Designing a small binder for a Corynebacterium UPF0102 protein

How does a small protein grip a surface that mixes positive charge with oily side chains? This site on the Corynebacterium UPF0102 protein F8390_04805 is rich in arginine, interspersed with leucine, proline and tryptophan. Polar groups give up water as the surfaces meet, so any new contact has a cost to repay.

Target sequence: MTRHQGDAGEAMAAEYLERQGYEIVQRNCVVQVEGFRAEIDIVARDPQAQQVVFVEVKFRATEADGAGVGAITPTKLRRMRRAAGVWLSLHRPAERCSPRVDVVDVGPWGIREHLKDVW

Starting 69-residue minibinder: DEEKTAQIFGDVMEEFDDIVENADSEDDEERMAEIVSNAVKEVGPMEPSLVLFLKYFLGKNLRLLRRKR

Predicted starting complex, target first:
Amino acid sequence: MTRHQGDAGEAMAAEYLERQGYEIVQRNCVVQVEGFRAEIDIVARDPQAQQVVFVEVKFRATEADGAGVGAITPTKLRRMRRAAGVWLSLHRPAERCSPRVDVVDVGPWGIREHLKDVW
Amino acid sequence: DEEKTAQIFGDVMEEFDDIVENADSEDDEERMAEIVSNAVKEVGPMEPSLVLFLKYFLGKNLRLLRRKR
């Protein structure tokens, strides 16, 4: 997957999330502390659930690639959880917002799957 | 101190993940609670508004731990 294909997939995911009622807070957000650096593809807010949603976007070039959740590793989930903690400490969203990690699986023809709260 | 708080949150999440990965049943939940208690003692004086997020993280990771076992 090239950088331009990844950018297009991320843009489709962001547009999809907006259509679902999410507010896009940041895209391509880098968090860093001593000994840890990670990029969060999309940070969104779900105002109905009062949640801050950290989204991993997966772009699959063909329909034959694997399933969505099966493609995200435990290691990536651990990194996403750590990144979420760092992000919250720095950005301090409104009280009563709880964190959530989602995966949005994007195929060549659009959103294939939105897996919610894969924590 | 913004940098110190961010470091504390990152370290807490890593410690939670280590506990979940090595799940050893009866002491794990107590260790998670102690990690949060220690973090609250450090963060609360600096950034009292962030203490709620540490409690949310504890709850989410306790549920993750229980599913692993």
């Amino acid at each position: 997957m090239t950088r331009h294909q990844g950018d297009a997939g991320e843009a489709m995911a962001a547009e999809y999330l907006e259509r679902q009622g999410y507010e896009i807070v940041q895209r391509n957000c880098v968090v860093q502390v001593e000994g840890f650096r990670a990029e969060i593809d999309i940070v969104a807010r779900d105002p109905q659930a009062q949640q801050v949603v950290f989204v991993e976007v997966k772009f699959r070039a063909t329909e034959a690639d694997g399933a969505g959740v099966g493609a995200i590793t435990p290691t990536k989930l651990r990194r996403m959880r750590r990144a979420a903690g760092v992000w919250l400490s720095l950005h301090r969203p409104a009280e009563r917002c709880s964190p959530r990690v989602d995966v949005v699986d994007v195929g060549p023809w659009g959103i294939r799957e939105h897996l919610k709260d894969v924590w | 101190d913004e940098e110190k708080t961010a470091q504390i949150f990152g370290d807490v999440m890593e410690e939670f993940d280590d506990i979940v990965e090595n799940a050893d049943s009866e002491d794990d939940e107590e260790r998670m609670a102690e990690i949060v208690s220690n973090a609250v003692k450090e963060v609360g004086p600096m950034e009292p508004s962030l203490v709620l997020f540490l409690k949310y993280f504890l709850g989410k990771n306790l549920r993750l731990l229980r599913r692993k076992r």

All structures and binding effects here come from computation rather than experiment. Each round makes substitutions in the parent, the best design so far, and is compared with it.

Round 1. How does L52H alter the binder's predicted recognition of the target? Result: Recognition improves. In binder helix 3, L52 only grazes the target's loop residue R96, whereas histidine packs against it. A flat, polar ring may suit arginine better, although binder D11 loses its salt bridge to target R82. L52H is carried forward.

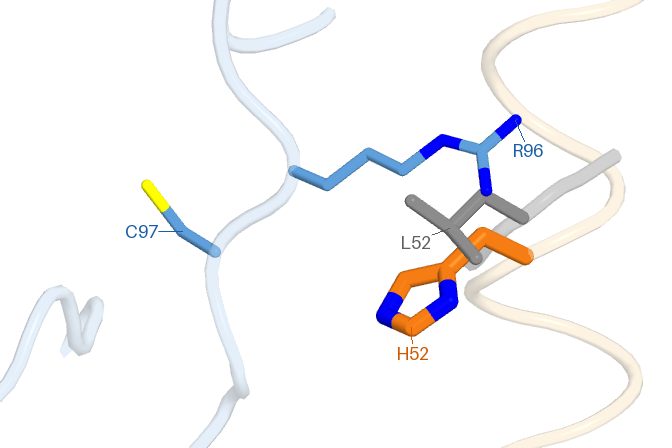
L52H beside target R96 and C97, with the old side chain gray, the new one orange and target residues blue. Only one of the repeated predictions is pictured each time, with dashes for its possible hydrogen bonds; the discussion ignores those that don't recur across predictions.

Round 2. Is predicted binding worse or better with D17Q and N61E? Result: Much worse. In binder helix 1, Q17 still touches target R78 but replaces a salt bridge to R81 with simple packing. In helix 3, E61 gains a hydrogen bond to target W119. Either the lost ion pair or an acid beside tryptophan could be costly.

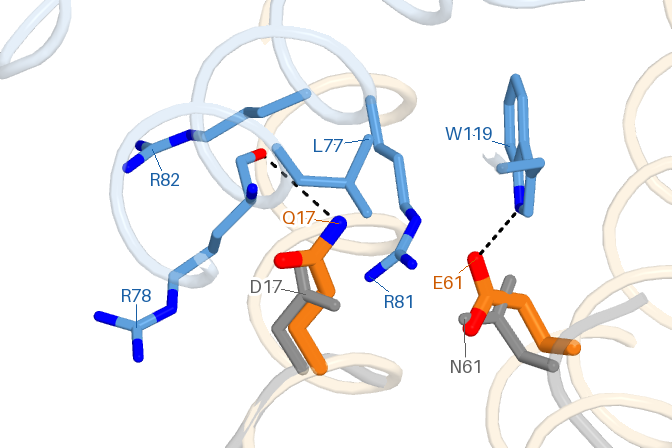
D17Q and N61E near target R78, R81 and W119.

Round 3. Which word fits the F53Y variant's predicted binding, stronger or weaker? Result: Neither; about equal. This helix 3 ring keeps target L88 and P93, loses C97 and P99, and gains a hydrogen bond to the A94 backbone. The changes may cancel, and the parent stays.

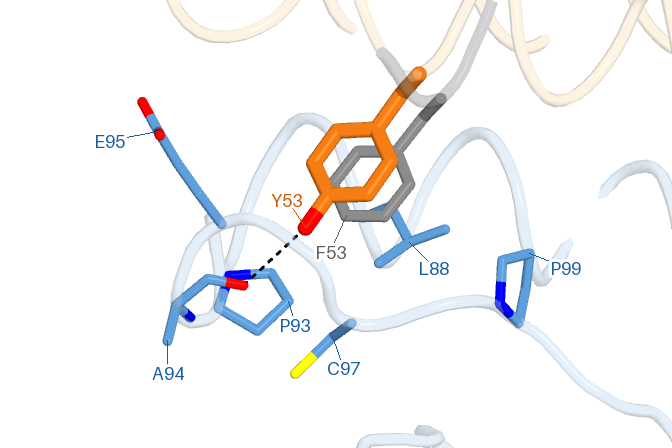
F53Y among target L88, P93, A94, C97 and P99.

Round 4. Are L50R and Y56H bad news for predicted binding? Result: Yes, binding suffers. In binder helix 3, R50 hydrogen-bonds to the backbone of target L88, S89 and H91 but gives up leucine's packing on R92. H56, like tyrosine, contacts target S98 and P99. Positive charge near R92 is a plausible, untested cause.

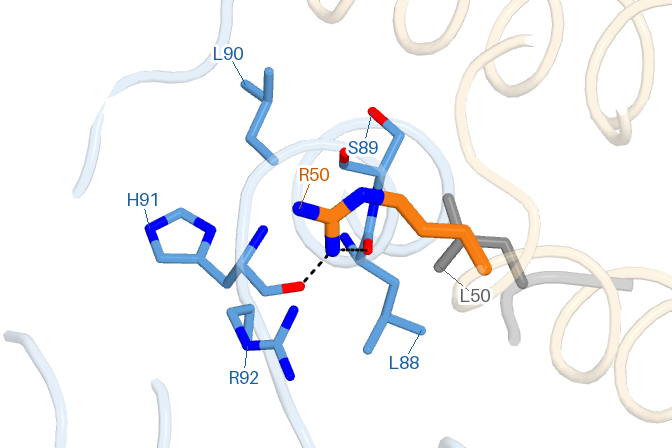
L50R beside target L88, S89, H91 and R92.

Round 5. Can H52K and L64Y be regarded as beneficial for predicted engagement of the target? Result: No, they are highly detrimental. K52 abandons target R96 and merely brushes E95, perhaps repelled by the arginine. In helix 3, Y64 stays as peripheral to target R81 and W119 as leucine. The contacts point toward position 52 without isolating it.

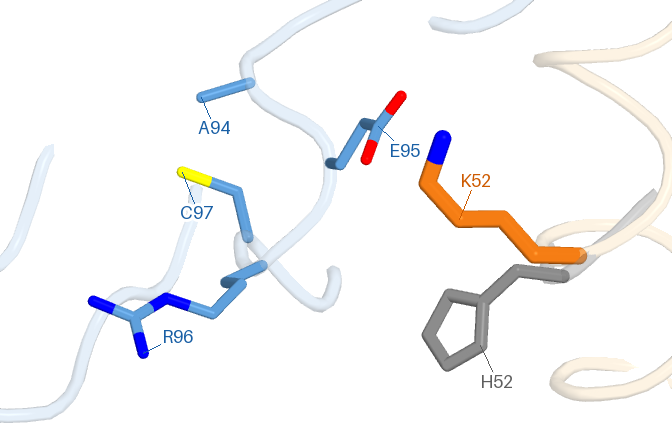
H52K near target E95 and R96.

Round 6. How do E14M and E47Q alter predicted recognition? Result: It is essentially unchanged. M14 in binder helix 1 and Q47 in a loop lie against target R82 and R92, respectively, where the glutamates form salt bridges. Packing may compensate for these ion pairs. Neither substitution is kept.

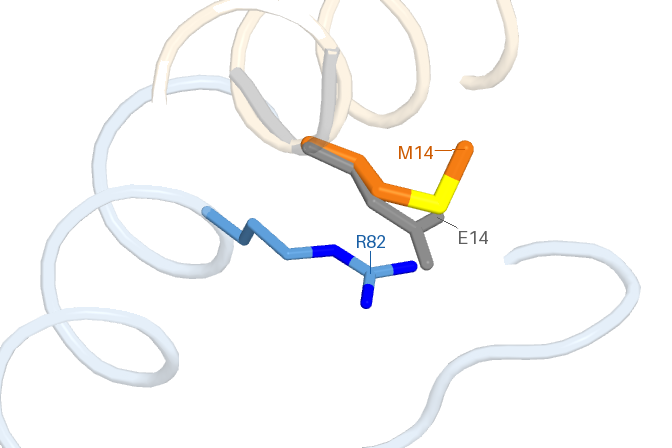
E14M against target R82.

Round 7. Is modelled binding worse or better with E47Q and L64W? Result: Worse. Q47 drops the salt bridge and hardly reaches target R92. W64 packs on target R81 and W119, which leucine only skims, and hydrogen-bonds to the W119 backbone. Since round 6 tolerates E47Q, suspicion falls on tryptophan, though its added contacts do not explain the decline.

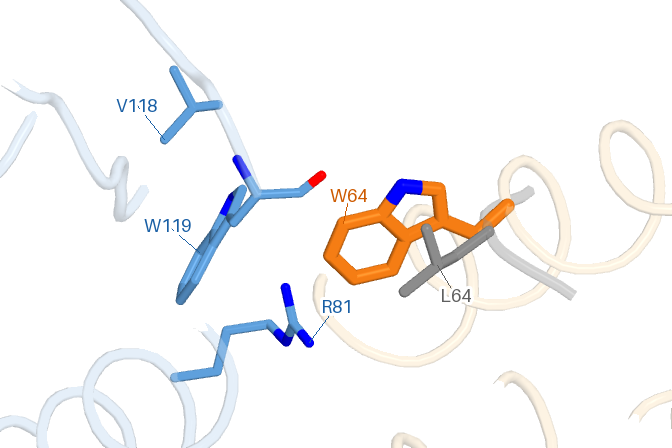
L64W beside target R81 and W119.

Round 8. Is the F57W variant's predicted binding stronger or weaker? Result: Much weaker. From binder helix 3, both rings contact target G85, L88, P99 and W119. Binder D17 and D18 even gain interactions with target R78. The contacts offer no explanation, but the larger indole may fit poorly in a space that suits phenylalanine.

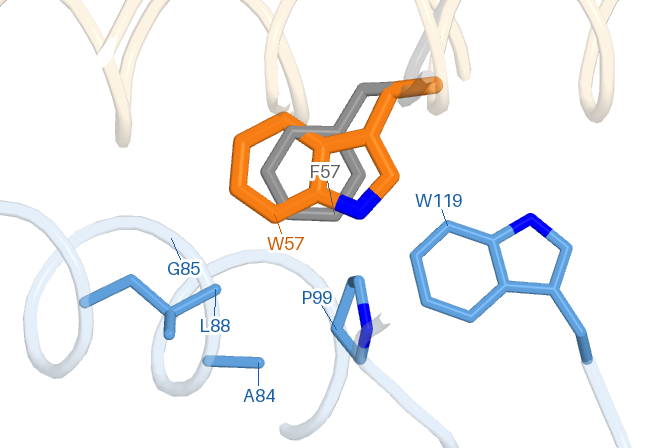
F57W among target G85, L88, P99 and W119.

Round 9. Do E21Y and K60N spell trouble for predicted binding? Result: Yes, binding suffers badly. In binder helix 1, Y21 packs on target R78, which glutamate scarcely meets. In helix 3, N60 retains target W119 but loses lysine's salt bridge to D117. The shorter, neutral side chain is a likely culprit, although Y21 also removes an acid near arginine.

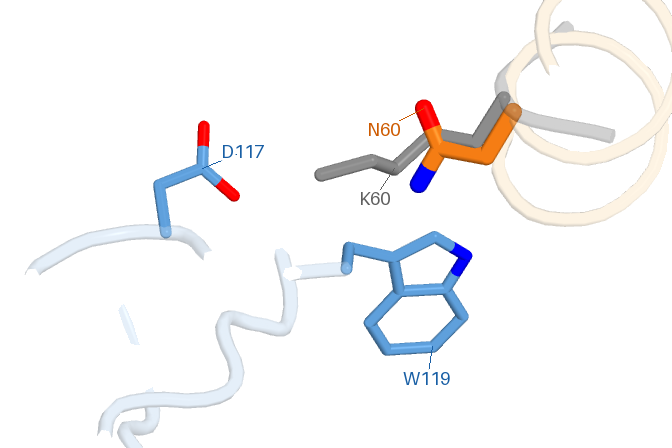
K60N near target D117 and W119.

Round 10. Can M13Q be considered beneficial for predicted engagement? Result: No, it is strongly detrimental. Methionine in binder helix 1 rests against target R81, R82 and W119; glutamine keeps the arginines but loses the tryptophan. A polar amide probably replaces the oily thioether poorly, despite new contacts from binder D17 and D18 to target R78.

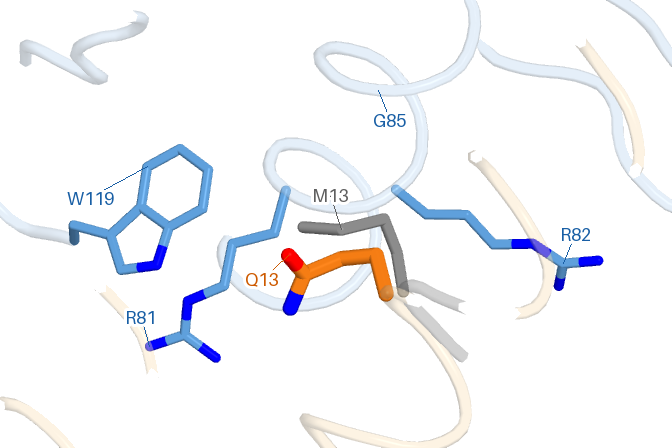
M13Q among target R81, R82, G85 and W119.

Round 11. How do Q7N and F57N alter predicted recognition? Result: It worsens sharply. In the parent, Q7 of helix 1 packs on target V33 and E34 and hydrogen-bonds to the E34 backbone, while F57 sits against L88 and its neighbours. The variant has no reliably modelled pose. Losing the ring plausibly matters, but shortening Q7 may contribute.

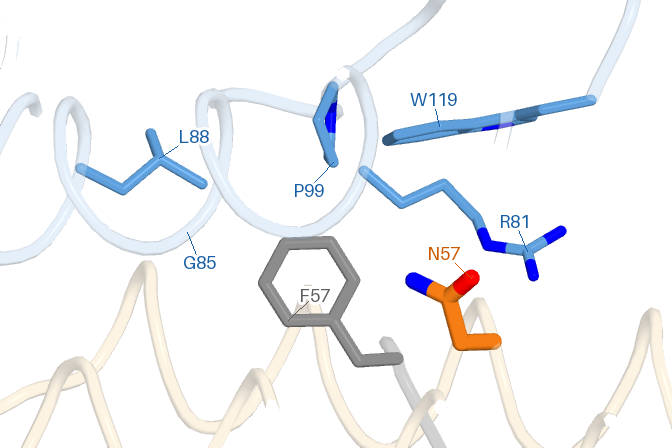
F57N with target G85, L88, P99 and W119.

Round 12. Is predicted binding worse or better with F9Y and E14D? Result: Far worse. In binder helix 1, Y9 keeps phenylalanine's contacts with target G85 and S89. D14 retains the salt bridge to target R82 and adds one to R78. These contacts leave the loss unexplained; a crowded hydroxyl or aspartate's low helix propensity might contribute.

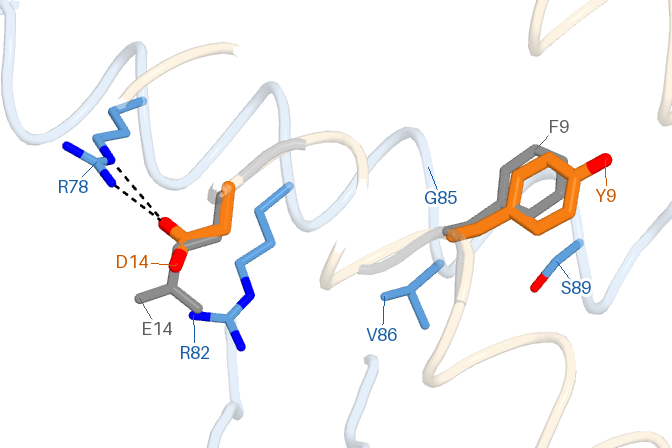
F9Y and E14D near target R78, R82, G85 and S89.

Round 13. Which describes predicted binding with S49D and F53Y, stronger or weaker? Result: Stronger. Position 49 in binder helix 3 makes no lasting target contact before or after, and the ring at 53 retains only target L88. F53Y alone is neutral in round 3, so the added acid may help through longer-range attraction to the arginines. Both substitutions are carried forward.

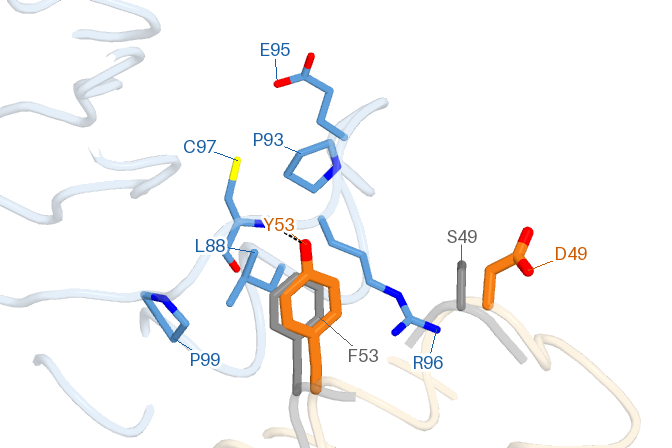
S49D and F53Y with target L88, P93, R96 and P99.

Round 14. Is Y56I bad news for predicted binding? Result: No, good news: binding rises. Isoleucine in binder helix 3 gives up target S98 but keeps P99. Meanwhile, binder K60 gains packing on P99, and L64 on target R81. The smaller, oily side chain may let the helix settle more snugly. Y56I joins the parent.

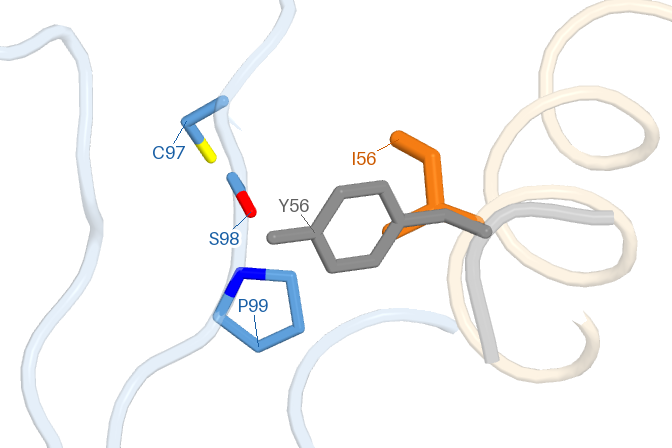
Y56I beside target S98 and P99.

Round 15. Can F9L and M13G be regarded as beneficial for modelled engagement? Result: No, they are very detrimental. The parent's F9 covers target G85 and S89, and M13 reaches R81, R82 and W119. The variant cannot be placed with confidence. Both substitutions remove nonpolar bulk, and glycine may also loosen helix 1.

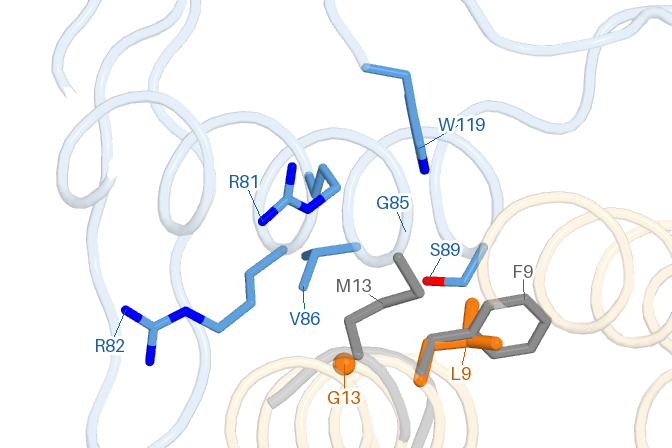
F9L and M13G, overlaid on the earlier design's pose, near target R81, R82, G85, S89 and W119.

Round 16. How does E2Q alter predicted recognition? Result: It hardly changes. At the start of binder helix 1, glutamate brushes target L90 and R92, and glutamine brushes only L90. This position seems too peripheral for its charge to matter, and the parent stays.

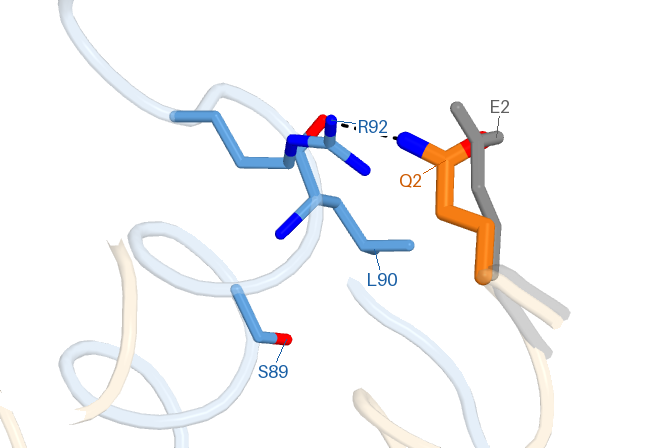
E2Q near target L90 and R92.

Round 17. Is predicted binding worse or better with E47M and N61F? Result: Better. Binder M47 trades a salt bridge for packing on target R92. F61 packs on target R81 and W119, which asparagine barely reaches, plausibly extending the hydrophobic patch. Binder M13 also gains target G85 and E14 pairs with R78, while L64 loses R81. Both substitutions are kept, with their separate effects unresolved.

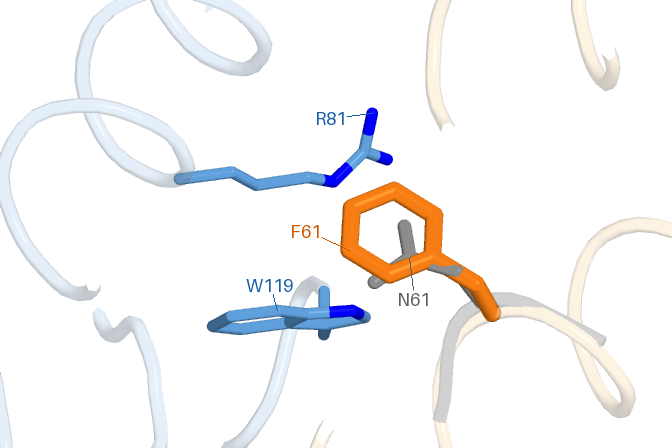
N61F against target R81 and W119.

Round 18. Is predicted binding stronger or weaker with M47E and D49S? Result: Neither; about equal. Binder E47 regains its salt bridge to target R92, while S49 loses the one that D49 forms in this parent. An acid at either position may suffice, which hints that F61 supplies the gain in round 17. The parent stays.

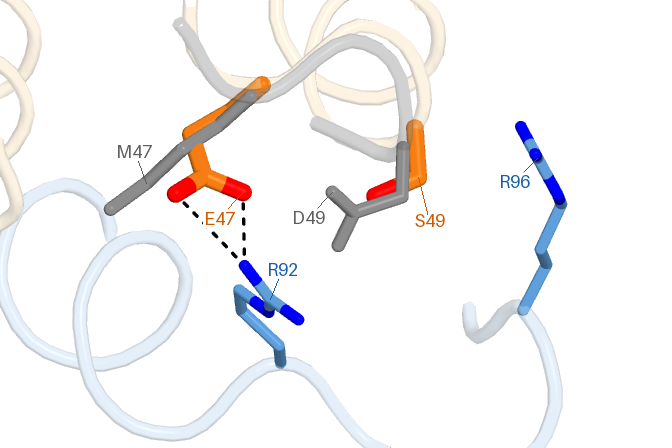
M47E and D49S near target R92 and R96.

The best design comes from round 17 and carries E47M, S49D, L52H, F53Y, Y56I and N61F. Its interface is confidently modelled, and its predicted binding is far better than that of the starting design.

Final sequence: DEEKTAQIFGDVMEEFDDIVENADSEDDEERMAEIVSNAVKEVGPMMPDLVHYLKIFLGKFLRLLRRKR

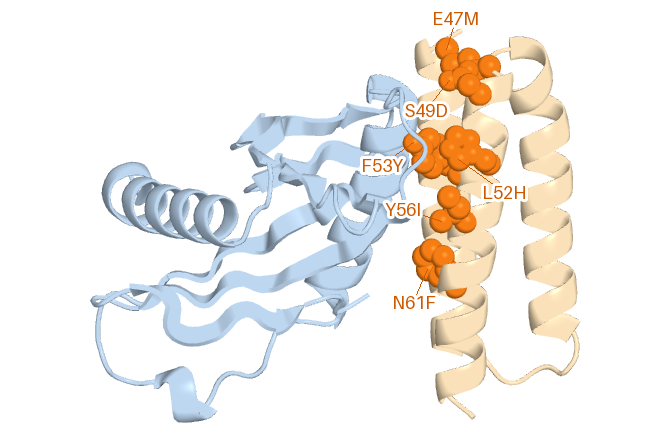
The final complex, with the target pale blue, the binder pale orange and side chains that differ from the start as orange spheres.

What does this target want from a binder? The predictions favor a closely fitted hydrophobic centre, with binder M13 against target W119 and F57 against G85, L88, P99 and W119. Compact I56 suits target P99, and H52 suits R96. Evidence from paired substitutions also supports binder F9 over G85 and S89, L50 beside R92, and F61 against R81 and W119. Position 53 accepts phenylalanine or tyrosine.

Around this centre, the predictions favor charges that complement the target, though these are tested only in pairs: binder D17 facing R81, an acid at 47 or 49 near R92, and K60 near D117. They disfavor glutamine at 13 and tryptophan at 57 and, less certainly, smaller side chains at 9, 13 or 57, positive charge at 50 or 52, and large rings at 64. Extra hydrogen bonds or salt bridges alone are a poor guide to predicted binding here.